Scientist: The site includes the target's only histidine, set on a strand among polar side chains, aspartates and nonpolar patches. The protein is a GTP cyclohydrolase from Lactobacillaceae, possibly just one domain.

The target sequence: MFENNRNRFATYGVIAQIPGELIDQVWSIIDNNLQGIFPLGQTLAFQLTNHNGTISYDYIQDNDVVASFDTDFPSDPGYPDLLLAYDDGENQTILLPDEANNN

The starting nanobody, numbered sequentially rather than by an antibody scheme: QVQLVESGGGLVQAGGSLRLSCAASGFTSGILKVRWYRQAPGKEREWVAAIDWSRGSAYYADSVKGRFTISRDNAKNTVYLQMNSLKPEDTAVYYCNVFRLVSDYDPETYWGQGTQVTVSA

The predicted pose of the binder on its target:
Amino acid sequence: MFENNRNRFATYGVIAQIPGELIDQVWSIIDNNLQGIFPLGQTLAFQLTNHNGTISYDYIQDNDVVASFDTDFPSDPGYPDLLLAYDDGENQTILLPDEANNN
Amino acid sequence: QVQLVESGGGLVQAGGSLRLSCAASGFTSGILKVRWYRQAPGKEREWVAAIDWSRGSAYYADSVKGRFTISRDNAKNTVYLQMNSLKPEDTAVYYCNVFRLVSDYDPETYWGQGTQVTVSA
Repeated sequence: MFENNRNRFATYGVIAQIPGELIDQVWSIIDNNLQGIFPLGQTLAFQLTNHNGTISYDYIQDNDVVASFDTDFPSDPGYPDLLLAYDDGENQTILLPDEANNN
Repeated sequence: QVQLVESGGGLVQAGGSLRLSCAASGFTSGILKVRWYRQAPGKEREWVAAIDWSRGSAYYADSVKGRFTISRDNAKNTVYLQMNSLKPEDTAVYYCNVFRLVSDYDPETYWGQGTQVTVSA
């Protein structure tokens, strides 16, 4: 799952809330820090945290934080608490939790 | 069953201190953030403070920064709000809020019953 030879997208909801550099950081973490180290299922979860004024991504597995990745990007209270990455076998998409559980 | 129990509220004179507690039970894992909110009569509920569960990073609303301190005890699933230099404007019901993941990364939010803080002039 999440091989870097597939189409990659972010939903409008994600693009509207966070800058493209922070979206790109999610893909960079998947490709460079998770692939080959963790078993990657169909859904990956990342918490955005405020760590000393900058964003950190907490990678979540089995509903626990198992790794943290600091960024240089300033924290903003308007950023979402959680991002998901979803691989349907053809497309890989970064989305908000509300977009995964559309009623 | 997930439960949140706030305690430590009461009546205090301006300039005094109180320590609120929020004890969480029924969680096995998945707590990501804990937040304190407050609501004064006739006003909307407002955010006060938050702590990220993994590394304990704390942050505050401007109105309480430097006077309130949020802290946690992960072993007991308990969060504290130390309130110093209290003002009559701090009078409100204080609510604990837990942001958590359940199965398949589904986020849920839980509220306690609230604890009354009254600061007299």

Colleague: The structures are models, and every effect on binding comes from computing the interface, not from an experiment. Initially, the binder's CDR1 meets target Q47 and D81, CDR2 sits around target H51, and CDR3 reaches target I60 and the loop holding D62 and N63.

Scientist: Take the first variant: G to N at position 30, L to P at 32, D to N at 52 and L to G at 101.

Colleague: The modelled interface deteriorates sharply, with no reliable placement of the binder. Binder L32 and L101 both lean on target I60, and proline and glycine may strip that nonpolar cover while altering the loops. The four substitutions can't be judged separately.

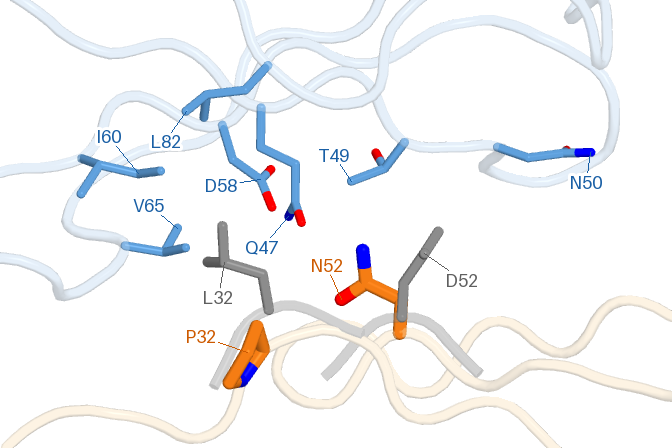
D to N at 52 and L to P at 32, overlaid on the earlier pose near target Q47, T49 and I60, with old side chains gray, new ones orange and target residues blue. Here and below, any dashes link polar atoms that lie close in one sampled model; the description keeps to bonds found in a majority of the models.

Scientist: Back on the baseline, what about D to L at position 52 and Y to F at 105?

Colleague: Predicted affinity is lower. Binder L52 still touches target T49, but its side chain cannot keep aspartate's hydrogen bond to the target N50 backbone. Without a hydroxyl, binder F105 loses its bond to the target D62 backbone and trades A45 and I60 for L84. Either loss could matter.

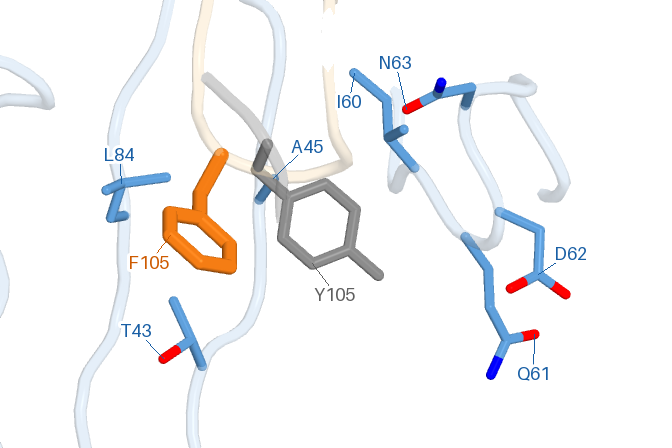
Y to F at 105, with target T43, D62 and L84.

Scientist: And R to Y at position 55 with D to S at 106?

Colleague: That is strongly disfavored by the calculation, and the docking becomes uncertain. Binder R55 lies against target H51, hydrogen-bonds to S56 and forms a salt bridge with D70. Tyrosine lacks that charge, the likelier problem since binder D106 has no lasting contact.

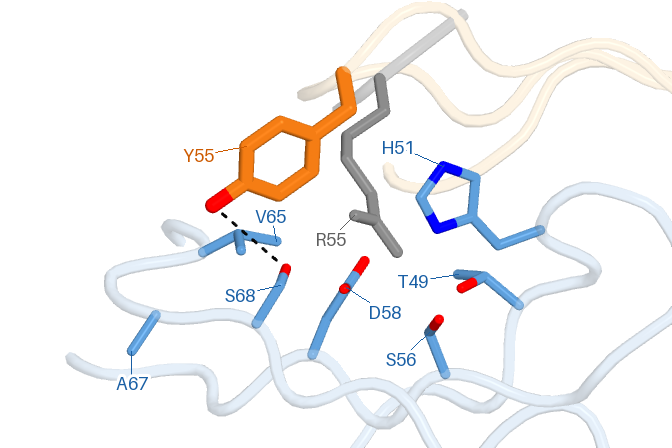
R to Y at 55, with target H51, S56 and D58.

Scientist: In CDR1, L to F at position 32 and K to Y at 33?

Colleague: This is expected to be a much weaker binder, with no dependable pose. Binder K33 pairs with target D81 and bonds to the L48 backbone. Tyrosine removes the charge, and the two rings may crowd target Q47.

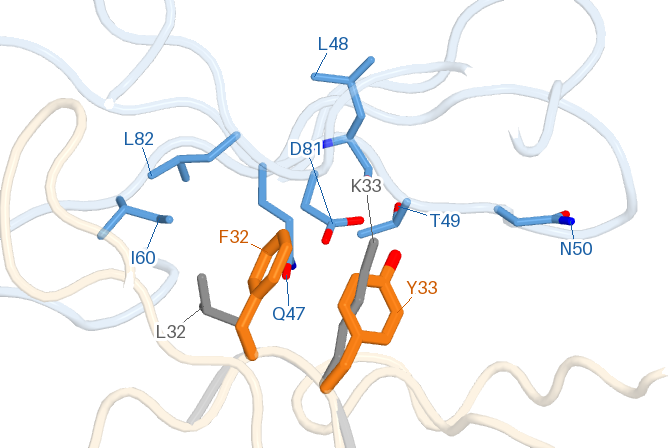
L to F at 32 and K to Y at 33, overlaid on the earlier pose near target Q47 and D81.

Scientist: How about L to R at position 32 with Y to F at 105?

Colleague: The pair is computed to be unfavorable. Binder R32 only grazes target Q47 and I60, where leucine sits snugly, so a long charged chain seems a poor fit. Binder F105 again loses the bond to target D62, and CDR2 gives up bonds to target N50 and D58.

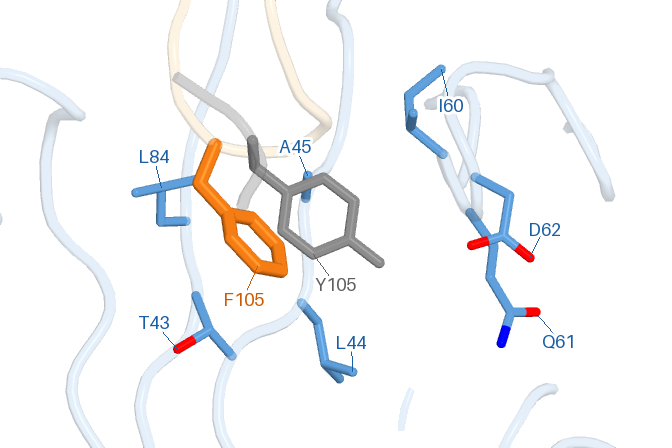
Y to F at 105, with target T43, L44, A45 and L84.

Scientist: Next, G to D at position 30, L to V at 32, D to I at 52 and Y to F at 105?

Colleague: Predicted affinity is far lower, and no convincing complex forms. Valine may fall short of target I60, isoleucine's side chain cannot bond to target N50, and aspartate adds negative charge near an acidic surface. No single cause stands out.

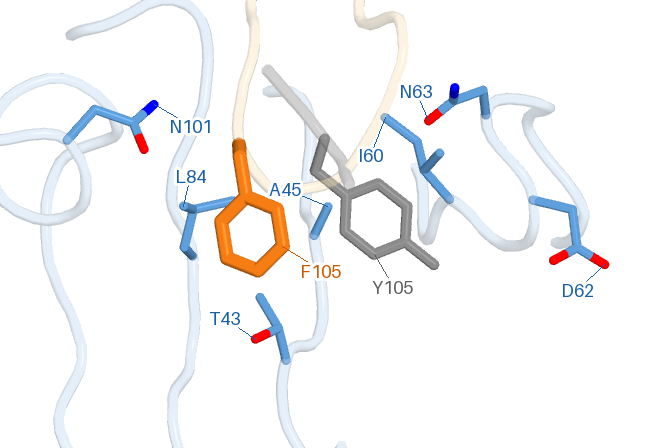
Y to F at 105, overlaid on the earlier pose near target T43, I60 and D62.

Scientist: What of K to T at position 33, D to K at 52, L to E at 101 and S to E at 103?

Colleague: The calculation disfavors it heavily and leaves the binder's position unresolved. Threonine cannot make the salt bridge to target D81. The glutamates put charge beside nonpolar target I60 and near acidic D62, which plausibly adds to the cost.

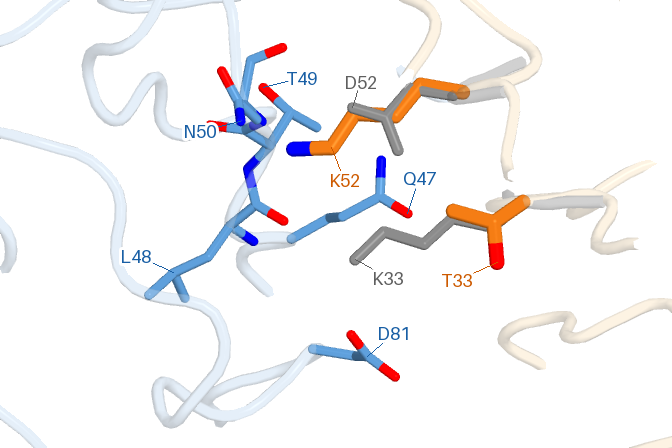
K to T at 33 and D to K at 52, overlaid on the earlier pose near target T49, N50 and D81.

Scientist: S to M at position 54 and F to W at 99?

Colleague: The modelled interface deteriorates greatly, leaving no trustworthy pose. Binder S54 sits against target D58 and V65, and binder F99 against target D81. Both replacements are larger, so crowding is a reasonable guess.

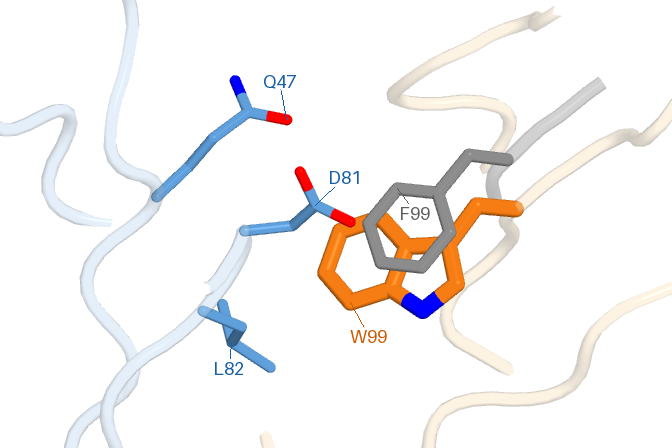
F to W at 99, with target Q47, D81 and L82.

Scientist: S to A at position 54 and L to I at 101?

Colleague: The modelled interface improves, and this becomes the baseline. Binder A54 keeps target V65 but drops the hydrogen bond to D58, so that bond appears dispensable. Binder I101 retains target I60 and N63 and adds L82, perhaps fitting the nonpolar patch more closely. Binder D104 also settles against target Q61, while D52 loses its bond to target N50.

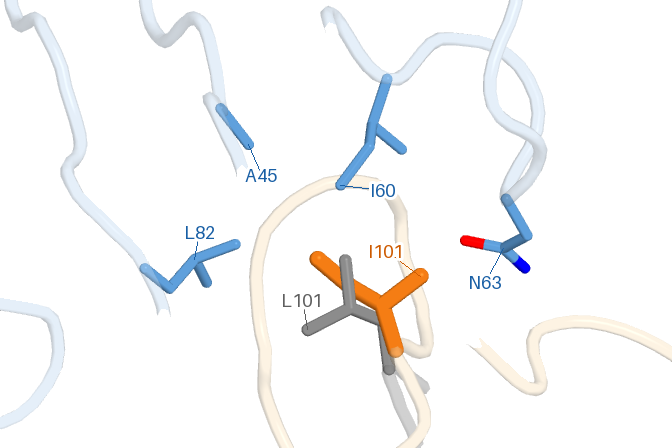
L to I at 101, with target I60, N63 and L82.

Scientist: From there, D to S at position 104 and T to D at 109?

Colleague: Predicted affinity is essentially unchanged, so the baseline stays. Binder S104 sheds a like-charge clash with target D62 and keeps bonds to that loop, but loses some contact, including Q61. These effects may cancel. Position 109 makes no steady contact either way.

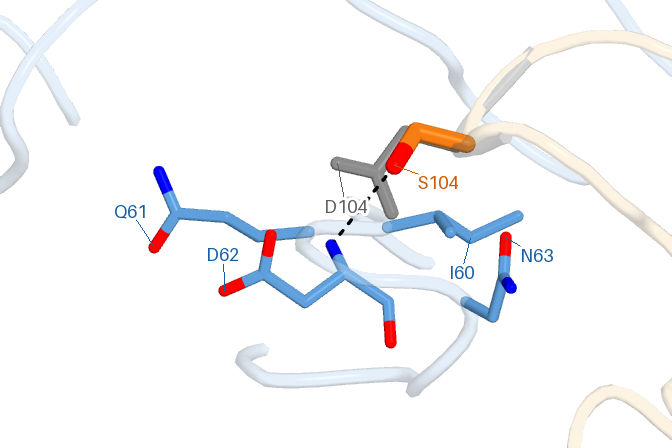
D to S at 104, with target Q61, D62 and N63.

Scientist: K to Q at position 33 with D to T at 104?

Colleague: That is computed to be highly unfavorable, without a credible pose. Glutamine can hydrogen-bond but cannot form a salt bridge with target D81. Since serine is tolerated at 104, I suspect the lysine's loss, though threonine's branching could contribute.

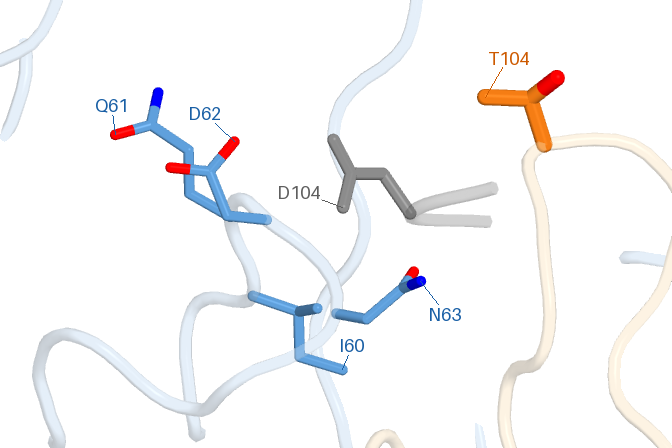
D to T at 104, overlaid on the earlier pose near target D62 and N63.

Scientist: In CDR3, F to L at position 99 and S to N at 103?

Colleague: This one is expected to be a stronger binder, and both substitutions carry forward. Binder L99 still rests on target D81, and binder N103 keeps the backbone bond to target N63. Contacts with target L82 actually disappear, so the contacts don't explain the gain.

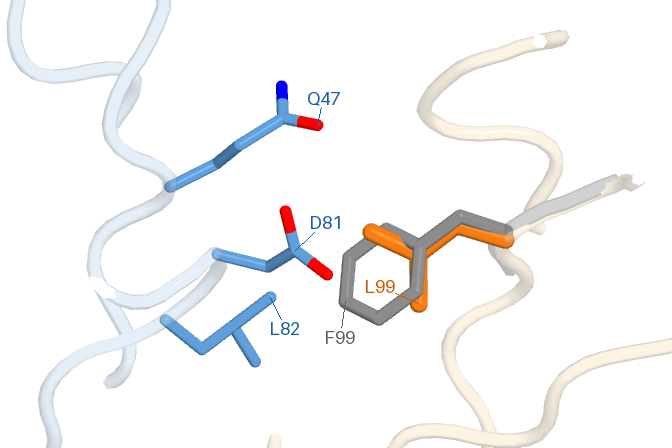
F to L at 99, with target Q47, D81 and L82.

Scientist: Then R to N at position 35, D to N at 52, Y to F at 105 and D to V at 106?

Colleague: The calculation favors the set, making it the baseline. Binder N52 regains the bond to the target N50 backbone, and neutralizing 52 and 106 may suit this acidic target, although 106 makes no steady contact. Binder N35 gives up a salt bridge to target D81, which binder K33 still pairs with. In this baseline binder Y105 already rests on target T43 and L84 without a hydrogen bond, so phenylalanine loses no contact. The credit belongs to the group.

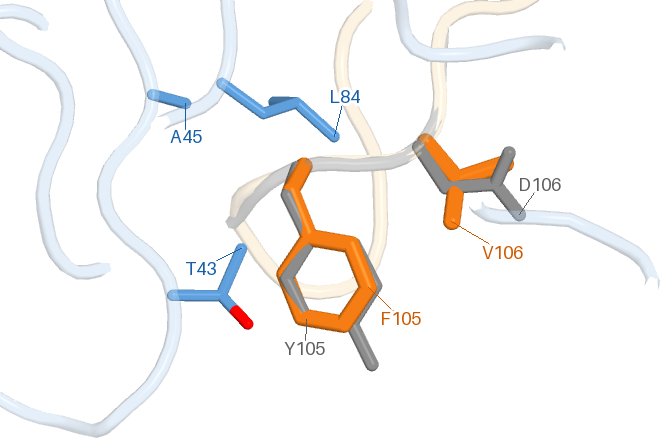
Y to F at 105 and D to V at 106, with target T43, A45 and L84.

Scientist: What about N to R at position 35, A to S at 54, I to L at 101 and F to Y at 105?

Colleague: Predicted affinity is much lower. These reversions restore the salt bridge to target D81 and the hydrogen bond to D58, while binder L101 trades target N63 for L82 and binder L32 loses its backbone bond to target Q47. The restored polar contacts may not repay the cost of shedding water, but the cause isn't isolated.

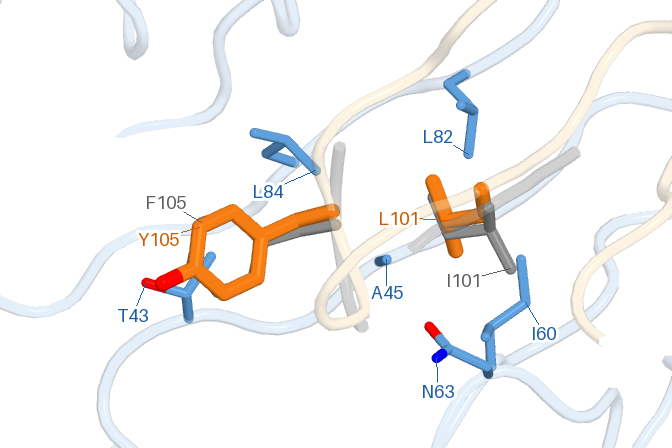
F to Y at 105 and I to L at 101, with target T43, I60, L82 and L84.

Scientist: In CDR2, S to Y at position 57 and Y to S at 59?

Colleague: The modelled interface deteriorates markedly. Binder Y57 touches target T49 and H51 but loses serine's hydrogen bond to the histidine, and binder S59 hardly reaches target N50. Binder R55 also leaves H51, and N52 swaps its bond to target N50 for T49 and D58. Moving the ring seems to unsettle the whole loop.

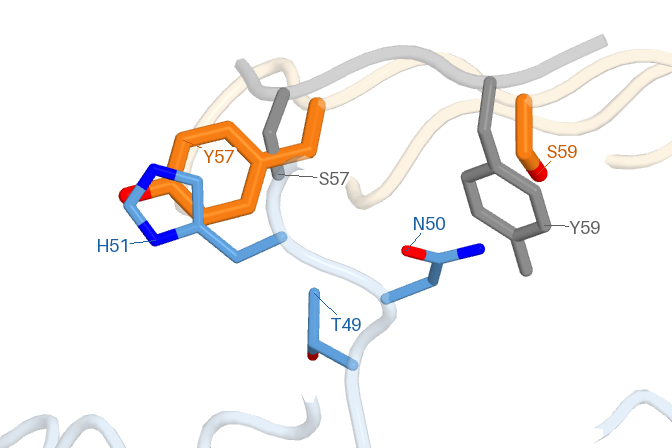
S to Y at 57 and Y to S at 59, with target T49, N50 and H51.

Scientist: And S to Q at position 29, L to I at 99, V to S at 102 and D to L at 104?

Colleague: It is strongly disfavored by the calculation, with no clear docking. Leucine's side chain cannot hydrogen-bond to the target backbone at D62 and N63 as binder D104 does, and isoleucine may fit differently against target D81. Binder positions 29 and 102 only brush target N63, so they look less responsible.

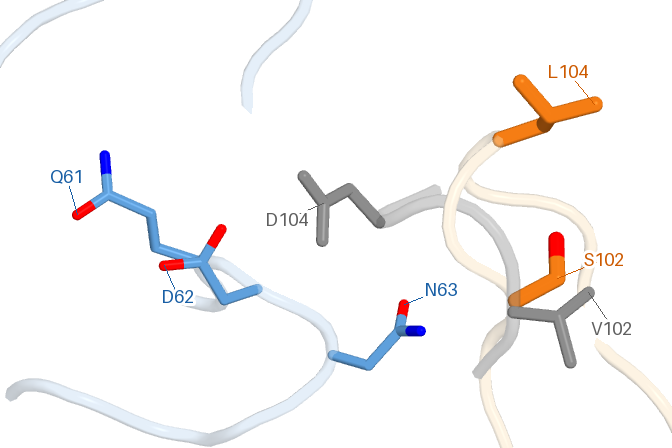
D to L at 104 and V to S at 102, overlaid on the earlier pose near target D62 and N63.

Scientist: Which design comes out best overall?

Colleague: The baseline carrying N35, N52, A54, L99, I101, N103, F105 and V106. Its interface is confidently modelled, and its predicted affinity is far higher than at the start.

Its sequence: QVQLVESGGGLVQAGGSLRLSCAASGFTSGILKVNWYRQAPGKEREWVAAINWARGSAYYADSVKGRFTISRDNAKNTVYLQMNSLKPEDTAVYYCNVLRIVNDFVPETYWGQGTQVTVSA

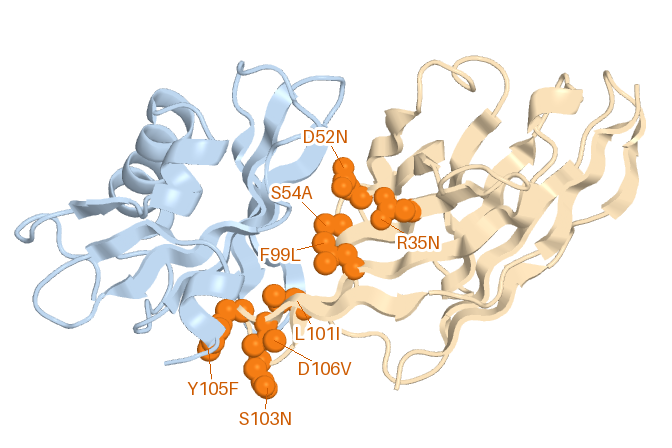
The final complex, target pale blue and binder pale orange, with side chains that differ from the start as orange spheres.

Scientist: So what does this target want from a binder?

Colleague: Substitutions come in groups, so each preference is an inference. The predictions favor binder K33 opposite target D81 and binder R55 opposite target D70. Around target N50 and H51, they favor neutral, polar N52, small S57 and aromatic Y59 in the binder. Binder L32 and I101 cover target I60, A54 meets target V65, L99 meets target D81, and F105 lies on target T43 and L84. Position 104 suits aspartate or serine, bonding to the target's loop backbone.

The predictions argue against removing the charge at 33 or 55, adding bulk at 54 or 99, placing charge against target I60, and assuming that an extra salt bridge or hydrogen bond always helps.